Nanobody substitutions against toxin YoeB

An isoleucine in a helix near the C-terminus lay at the centre of the site covered by the starting nanobody on its target, toxin YoeB from Candidatus Gottesmanbacteria. All structures and binding changes here were computed, and none was confirmed by measurement.

Target sequence: MPYIRLRPSFTRQLRKFTKKNIDKKEAVKEALRRFSLDPDYPSLHLEKLSGQKMWTMRIDSSNRLFFVWSDEGDAAIFFYVGSHDAYRIAK

Starting nanobody: QVQLQESGGGLVEAGGSLRLSCLGSGLTKSFQSVGWFRQAPGKEREFVASIRLKKPKTNYADSVKGRFTISRDNAKNTVYLQMSSLKPEDTAVYYCAGLDTDPDLVWGQGTQVTVSS

Modelled complex:
């Protein structure tokens, strides 16, 4: 079962992402719970982004959680939540 | 919530130029970043260019680097996409999108750009 780590900026972003929408909050909570039990859980649709070290997992139809594996491979380090389009213009 | 309105689309000959505008009342206060996307018929929407508004930094899709320039005018609450050396392949509906502080994407309605050969 992978250890979950959050980058400092991710906690602020997650709070903003979820503050107006209980469904988003529950979707993130459930996705992280499933991930900690089984990263290959089918509804997560775990995907490595082509040509990059980052991975995504689905939280609803439009939104994903973004992470990288630690060097040891035993922890997932979460750094962004949102759509792919939002990520493309945020960086 | 700030609304975005694109303008400046139209018909232009290949090799020509066109400037798109994305206007939003309070745009620079409401958004951390603004970007342009485009969608051609039968294709998925694709990223074109973006600009961060607080610490200005621009990014471009490889297909438009050197031909397109994104810029902003804080006084007019407007982000521009200057398009040069236009090709028929640039024909699409162009959308601006703002990333607000929640962070949600706010989309404009789109403006048609048609490049004739």
């Amino acid at each position: 079962m992978p250890y979950i780590r959050l980058r400092p900026s991710f906690t602020r972003q997650l709070r903003k992402f979820t503050k107006k929408n209980i469904d988003k909050k529950e979707a993130v909570k459930e996705a992280l719970r499933r991930f900690s039990l089984d990263p290959d859980y089918p509804s997560l649709h775990l995907e490595k982004l082509s040509g990059q070290k980052m991975w995504t997992m689905r939280i609803d139809s439009s939104n994903r959680l973004f992470f990288v594996w630690s060097d040891e491979g035993d922890a997932a380090i979460f750094f962004y939540v949102g759509s792919h389009d939002a990520y493309r213009i945020a960086k | 919530q700030v609304q975005l309105q694109e303008s400046g689309g139209g018909l232009v000959e290949a090799g020509g130029s066109l400037r798109l505008s994305c206007l939003g009342s309070g745009l620079t206060k409401s958004f951390q970043s603004v970007g342009w996307f485009r969608q051609a018929p039968g294709k998925e929407r694709e990223f074109v260019a973006s600009i961060r508004l607080k610490k200005p930094k621009t990014n471009y899709a490889d297909s438009v680097k050197g031909r397109f320039t994104i810029s902003r005018d804080n006084a007019k609450n407007t982000v521009y996409l200057q398009m040069s050396s236009l090709k028929p392949e640039d024909t699409a509906v162009y959308y601006c999108a703002g990333l607000d502080t929640d962070p949600d994407l706010v989309w404009g309605q789109g403006t048609q750009v048609t490049v004739s050969s």

Numbering is sequential along each chain and follows no antibody scheme. Initially, binder S33, F37, F47, S50, L99 and L105 surrounded that isoleucine, target I89, while binder F37, L105 and W107 met target D85. Each candidate was made from the baseline, the best design so far, and compared with it.

With R to L at position 52 and L to F at positions 99 and 105, predicted binding was greatly reduced. Both CDR3 leucines had rested against target I89, while the CDR2 arginine had grazed target A90 and K91. The candidate could not be placed reliably and was dropped. The rings may have crowded the helix, but no substitution was tested alone.

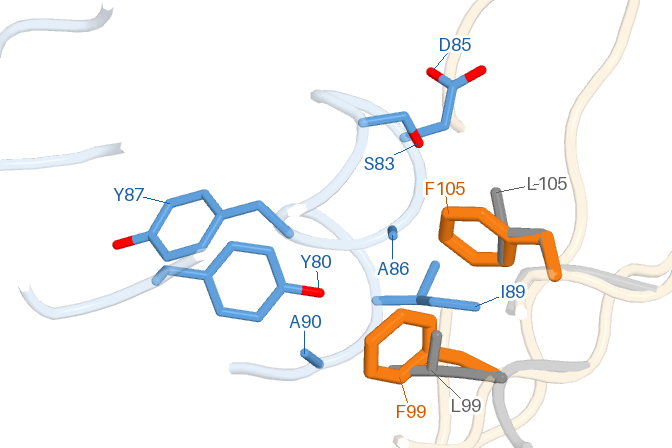
L to F at positions 99 and 105, with old side chains gray, new ones orange, and target residues including A86 and I89 blue. In every panel, a dashed line is a polar contact in that particular model; the discussion ignores those that don't recur across predictions.

Binding under P to L at position 103 was predicted to be preserved. The CDR3 leucine lay against target Q13 and K16, which the proline had only brushed. The binder shifted and formed salt bridges to target D85 and K19, but the added contacts brought no clear advantage, and the baseline stayed.

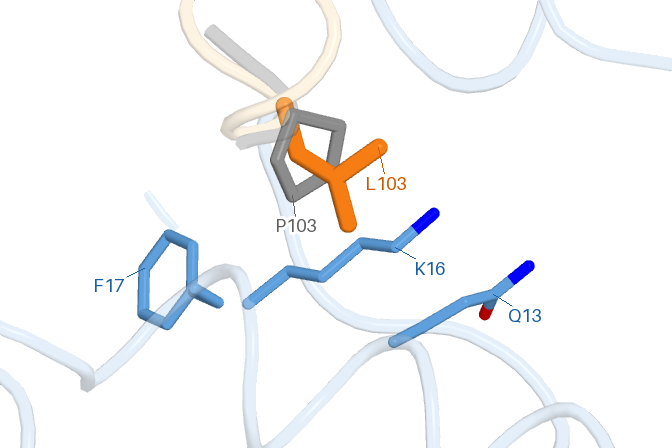
P to L at position 103, beside target Q13 and K16.

Q to T at position 32, R to K at position 52 and D to G at position 104 together raised predicted affinity and became the baseline. In a shifted pose, CDR1 T32 hydrogen-bonded to target Q52 and touched target M54, where the glutamine had made no lasting contact. Binder K52 bonded to the backbone of target S50, A90 and K91, as suits an amine among carbonyls. Binder R45 also paired with target D85, and binder T101 reached target R7 and F79. The glycine, lying lightly by target F79 and Y80, may have made room for the shift, though the credit could not be divided.

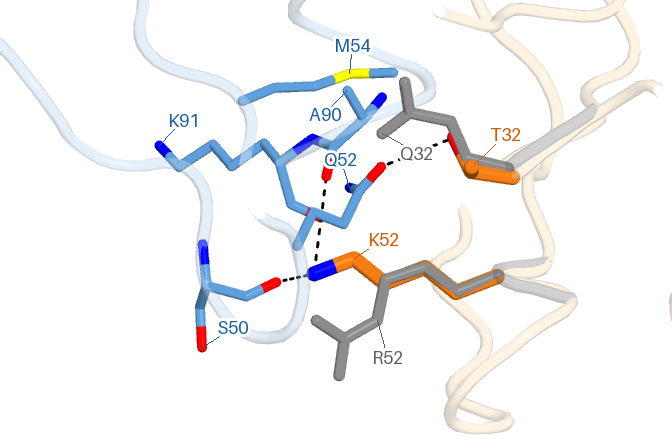
R to K at position 52 and Q to T at position 32, with target S50, Q52, M54 and K91.

The prediction for L to E at position 105 was a large loss of binding, and the leucine was kept. It had packed against target Y80 and A86, whereas the glutamate gave no dependable pose. Burying a negative charge there, next to target D85, was probably costly.

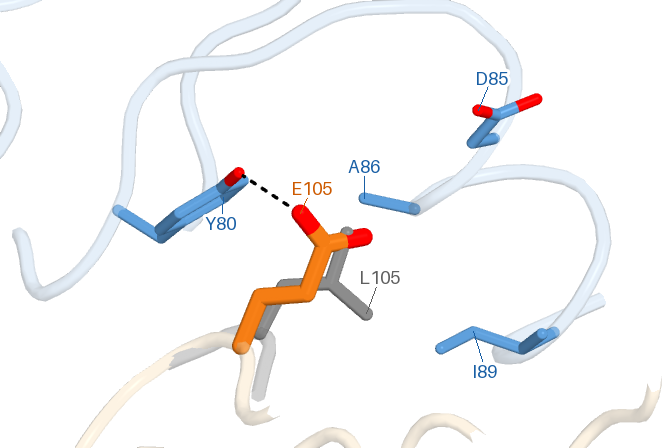
L to E at position 105, near target Y80, D85 and A86.

With S to L at position 33, D to L at position 100 and G to I at position 104, modelled binding fell sharply. Binder S33 had hydrogen-bonded to the backbone of target I89, which a leucine side chain cannot do, and the other positions had skimmed target F79. No credible pose emerged, so the lost bond and added bulk remained only possible causes. The baseline stood.

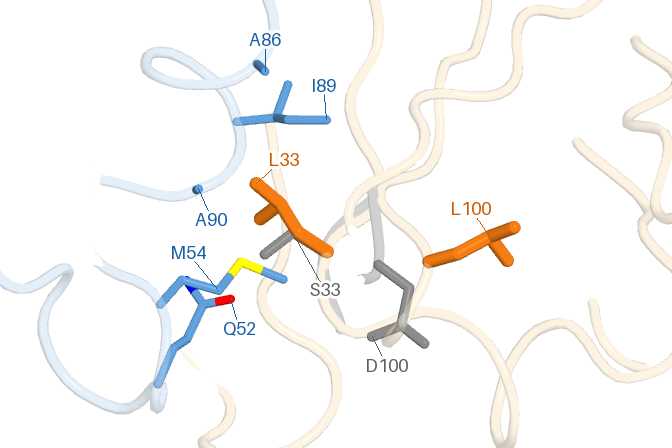
S to L at position 33 and D to L at position 100, with target Q52, M54 and I89.

Expected binding under T to R at position 101 was about the same, and the threonine stayed. It had contacted target M54 and F79 and bonded through its backbone to target R7. The arginine instead reached target V68 and the backbone of target Q52, apparently an even trade.

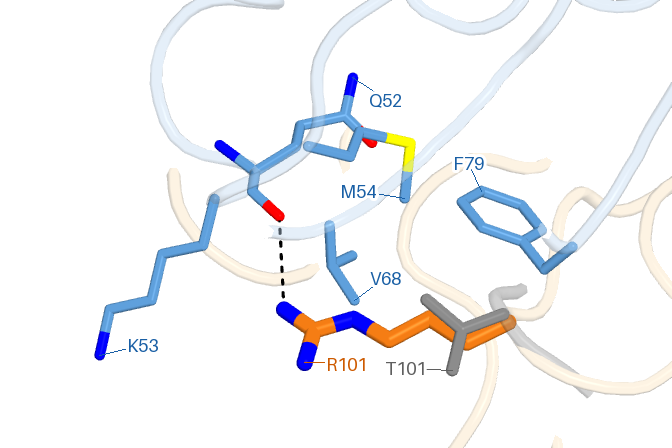
T to R at position 101, among target Q52, M54, V68 and F79.

D to M at position 100, D to V at position 102 and G to W at position 104 sent predicted affinity far down and were discarded. The original CDR3 residues had made only glancing contact, around target R7, S9 and F79, and the candidate had no trustworthy placement. Replacing aspartates and a flexible glycine with hydrophobic residues may have changed the loop's shape.

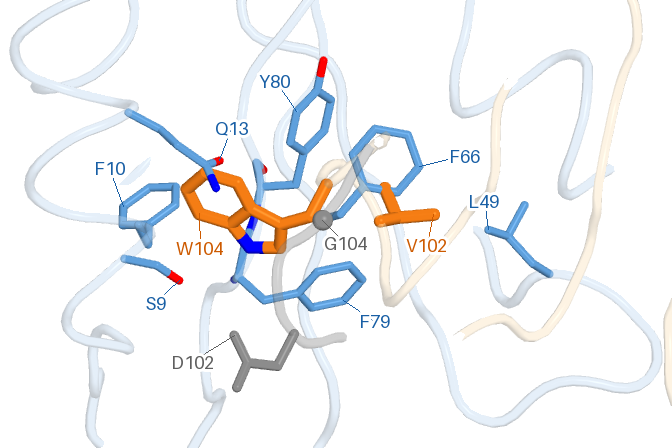
D to V at position 102 and G to W at position 104, with target S9, F79 and Y80.

The computed binding call for S to A at position 50, K to Y at position 52 and L to H at position 99 was a loss. The binder took a different pose, with A50 and Y52 against target M1 and H99 against target P2 and W69. Losing the lysine's bonds and the leucine's nonpolar fit with target M54, A86 and I89 plausibly made the original site less attractive. None was kept.

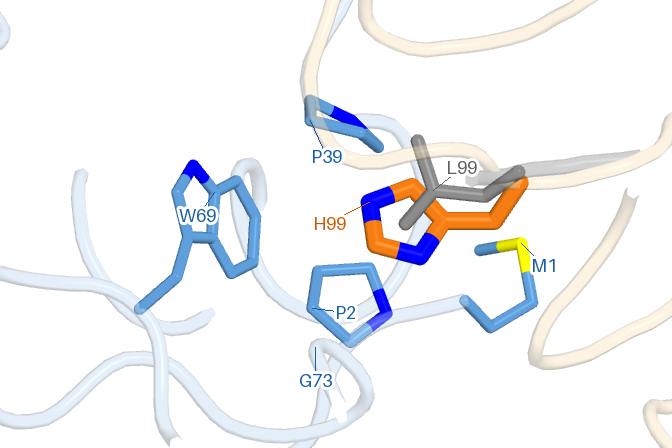
L to H at position 99, with target M1, P2 and W69.

With A to S at position 97, L to I at position 99 and P to D at position 103, predicted binding was maintained, leaving the baseline unchanged. Binder I99 kept the leucine's partners and added target F79 and A90. Position 97 still hardly reached target I89, and position 103 lost its backbone bond to target Q13. These changes may have cancelled out.

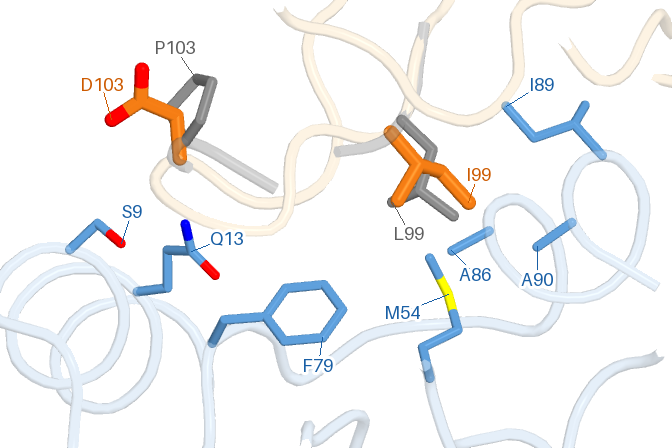
L to I at position 99 and P to D at position 103, with target Q13, M54, F79 and I89.

Binding under P to D at position 103 alone was predicted to improve, and this became the baseline. The backbone bond to target Q13 persisted. Binder S33 replaced T32 in bonding to target Q52, and binder L99 exchanged target A86 for F79. Since the aspartate gained no partner itself, the benefit may have come from the loop settling differently, an effect the previous candidate's other substitutions seemingly offset.

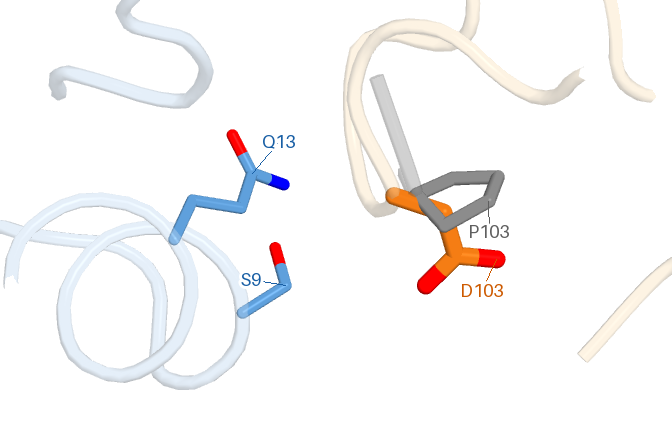
P to D at position 103, beside target S9 and Q13.

G to D at position 35 lowered predicted affinity steeply and was not retained. The glycine had sat just within reach of target I89, and no convincing pose was found with aspartate. A charged side chain probably fitted poorly in that tight, nonpolar space.

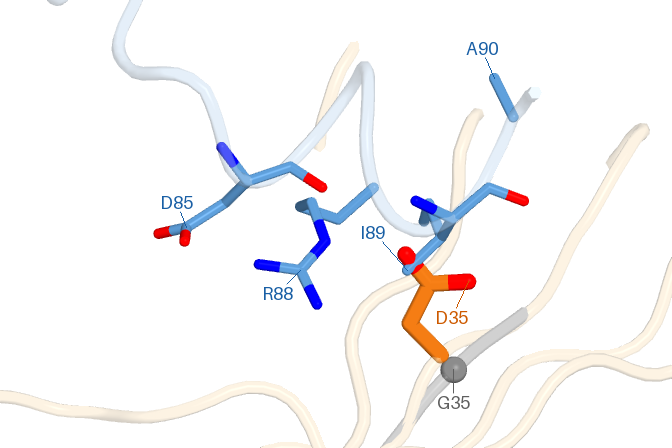
G to D at position 35, near target D85 and I89.

The prediction for D to V at position 100, D to E at position 103 and L to I at position 105 was a large binding loss, so the baseline held. All kept their contacts, and binder I105 added target I89. Binder T101 lost its hold on target R7 and V68, but other bonds formed, and the contacts did not explain so large a drop.

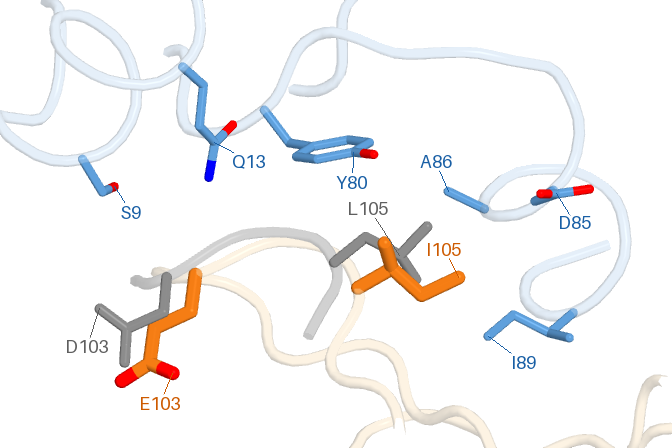
L to I at position 105 and D to E at position 103, with target Q13, Y80 and I89.

With G to Y at position 104, modelled binding was much weaker, and the glycine stayed. The tyrosine left the glycine's place by target F79 and Y80 to engage target F17. The binder shifted, giving up CDR1 contacts with target Q52 and M54 and a bond to target S50. Together with the isoleucine and tryptophan candidates, this suggested little room for bulk here.

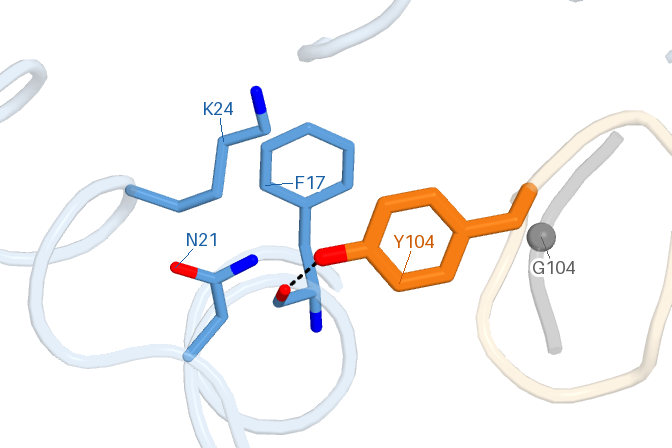
G to Y at position 104, with target F17, N21 and K24.

Predicted binding under S to A at position 50, K to R at position 55 and D to V at position 100 was severely impaired. Binder R55 gained a hydrogen bond to target S50, and the other positions kept their partners. However, the pose moved, separating binder L99 from target I89 and binder L105 from target D85. Poorer packing on the helix may have outweighed the new bond, and the candidate was dropped.

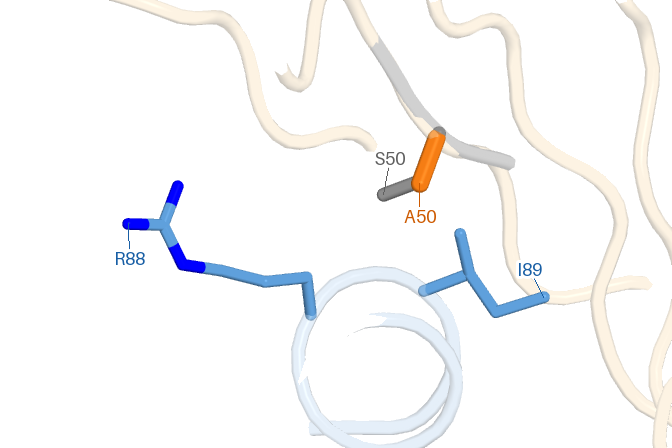
S to A at position 50, beside target R88 and I89.

K to L at position 55 brought computed affinity down and was set aside. The CDR2 leucine sat more closely on target G51 than the lysine had, but binder S33 lost its bond to target Q52. A nonpolar side chain at this edge perhaps offered too little in return.

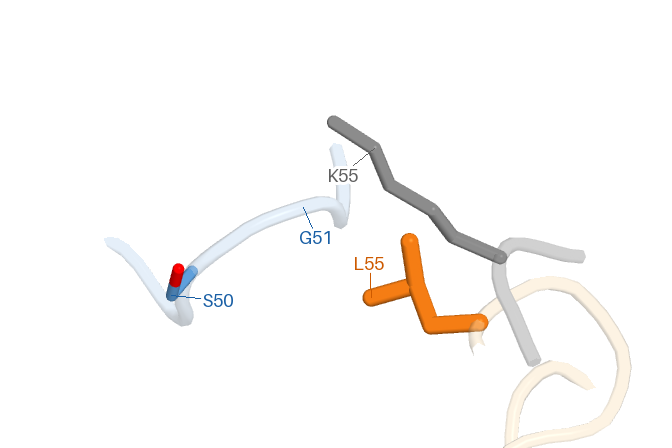
K to L at position 55, next to target S50 and G51.

The modelled binding call for S to V at position 50, D to E at position 100 and D to I at position 103 was a heavy loss, and none was carried forward. Their contacts with target I89, F79 and Q13 survived, and packing on the helix even increased, so the contacts offered no explanation.

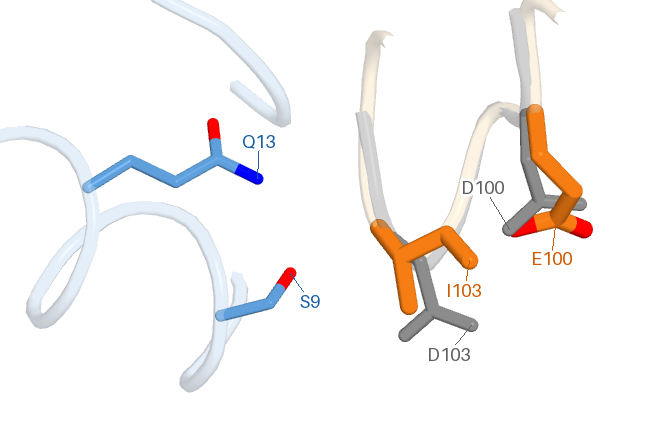
D to I at position 103 and D to E at position 100, with target S9 and Q13.

With G to T at position 35, T to I at position 101 and D to W at position 103, expected binding was greatly reduced, and the baseline remained. Binder T35 pressed on target I89 while binder S33 lost its packing there, suggesting competition for space. Backbone bonds to target R7 and Q13 also disappeared, so no single cause could be assigned.

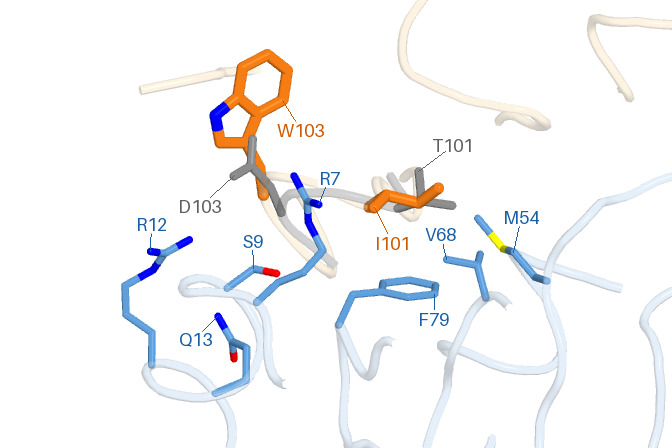
T to I at position 101 and D to W at position 103, with target R7, S9, Q13 and F79.

The best design carried Q to T at position 32, R to K at position 52, P to D at position 103 and D to G at position 104. It was predicted to bind far better than the start, with moderate confidence in the modelled interface.

Final nanobody: QVQLQESGGGLVEAGGSLRLSCLGSGLTKSFTSVGWFRQAPGKEREFVASIKLKKPKTNYADSVKGRFTISRDNAKNTVYLQMSSLKPEDTAVYYCAGLDTDDGLVWGQGTQVTVSS

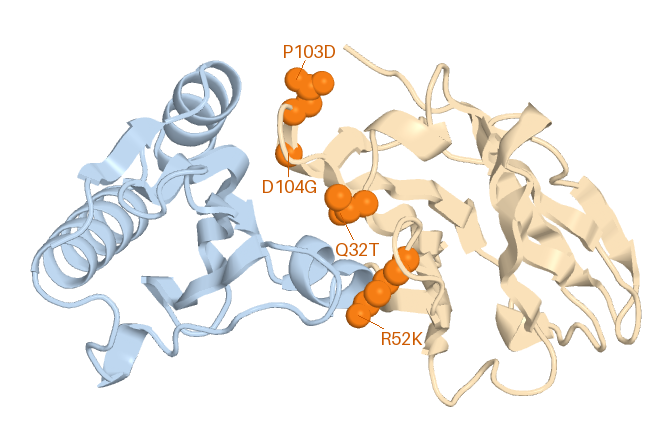
The final complex, with the target pale blue, the binder pale orange and side chains that differ from the start as orange spheres.

Overall, the predictions favored a nonpolar cradle for the target helix bearing I89, built from binder F37, F47, L99 and L105, with small residues at binder positions 33, 35 and 50. Binder T32, L99 and T101 covered the neighbouring patch of target M54, V68 and F79. Polar contacts ringed this core: binder S33 bonded to target Q52, binder K52 to the backbone of target S50 and K91, and binder R45 and D102 formed salt bridges with target D85 and R7, respectively. In CDR3, the models preferred aspartate at 103 and glycine at 104.

The predictions disfavored negative charge at binder positions 35 and 105, bulk at 104 and leucine at 55. Every candidate that replaced binder D100 also fared far worse, though always alongside other substitutions, so keeping that aspartate was the cautious choice.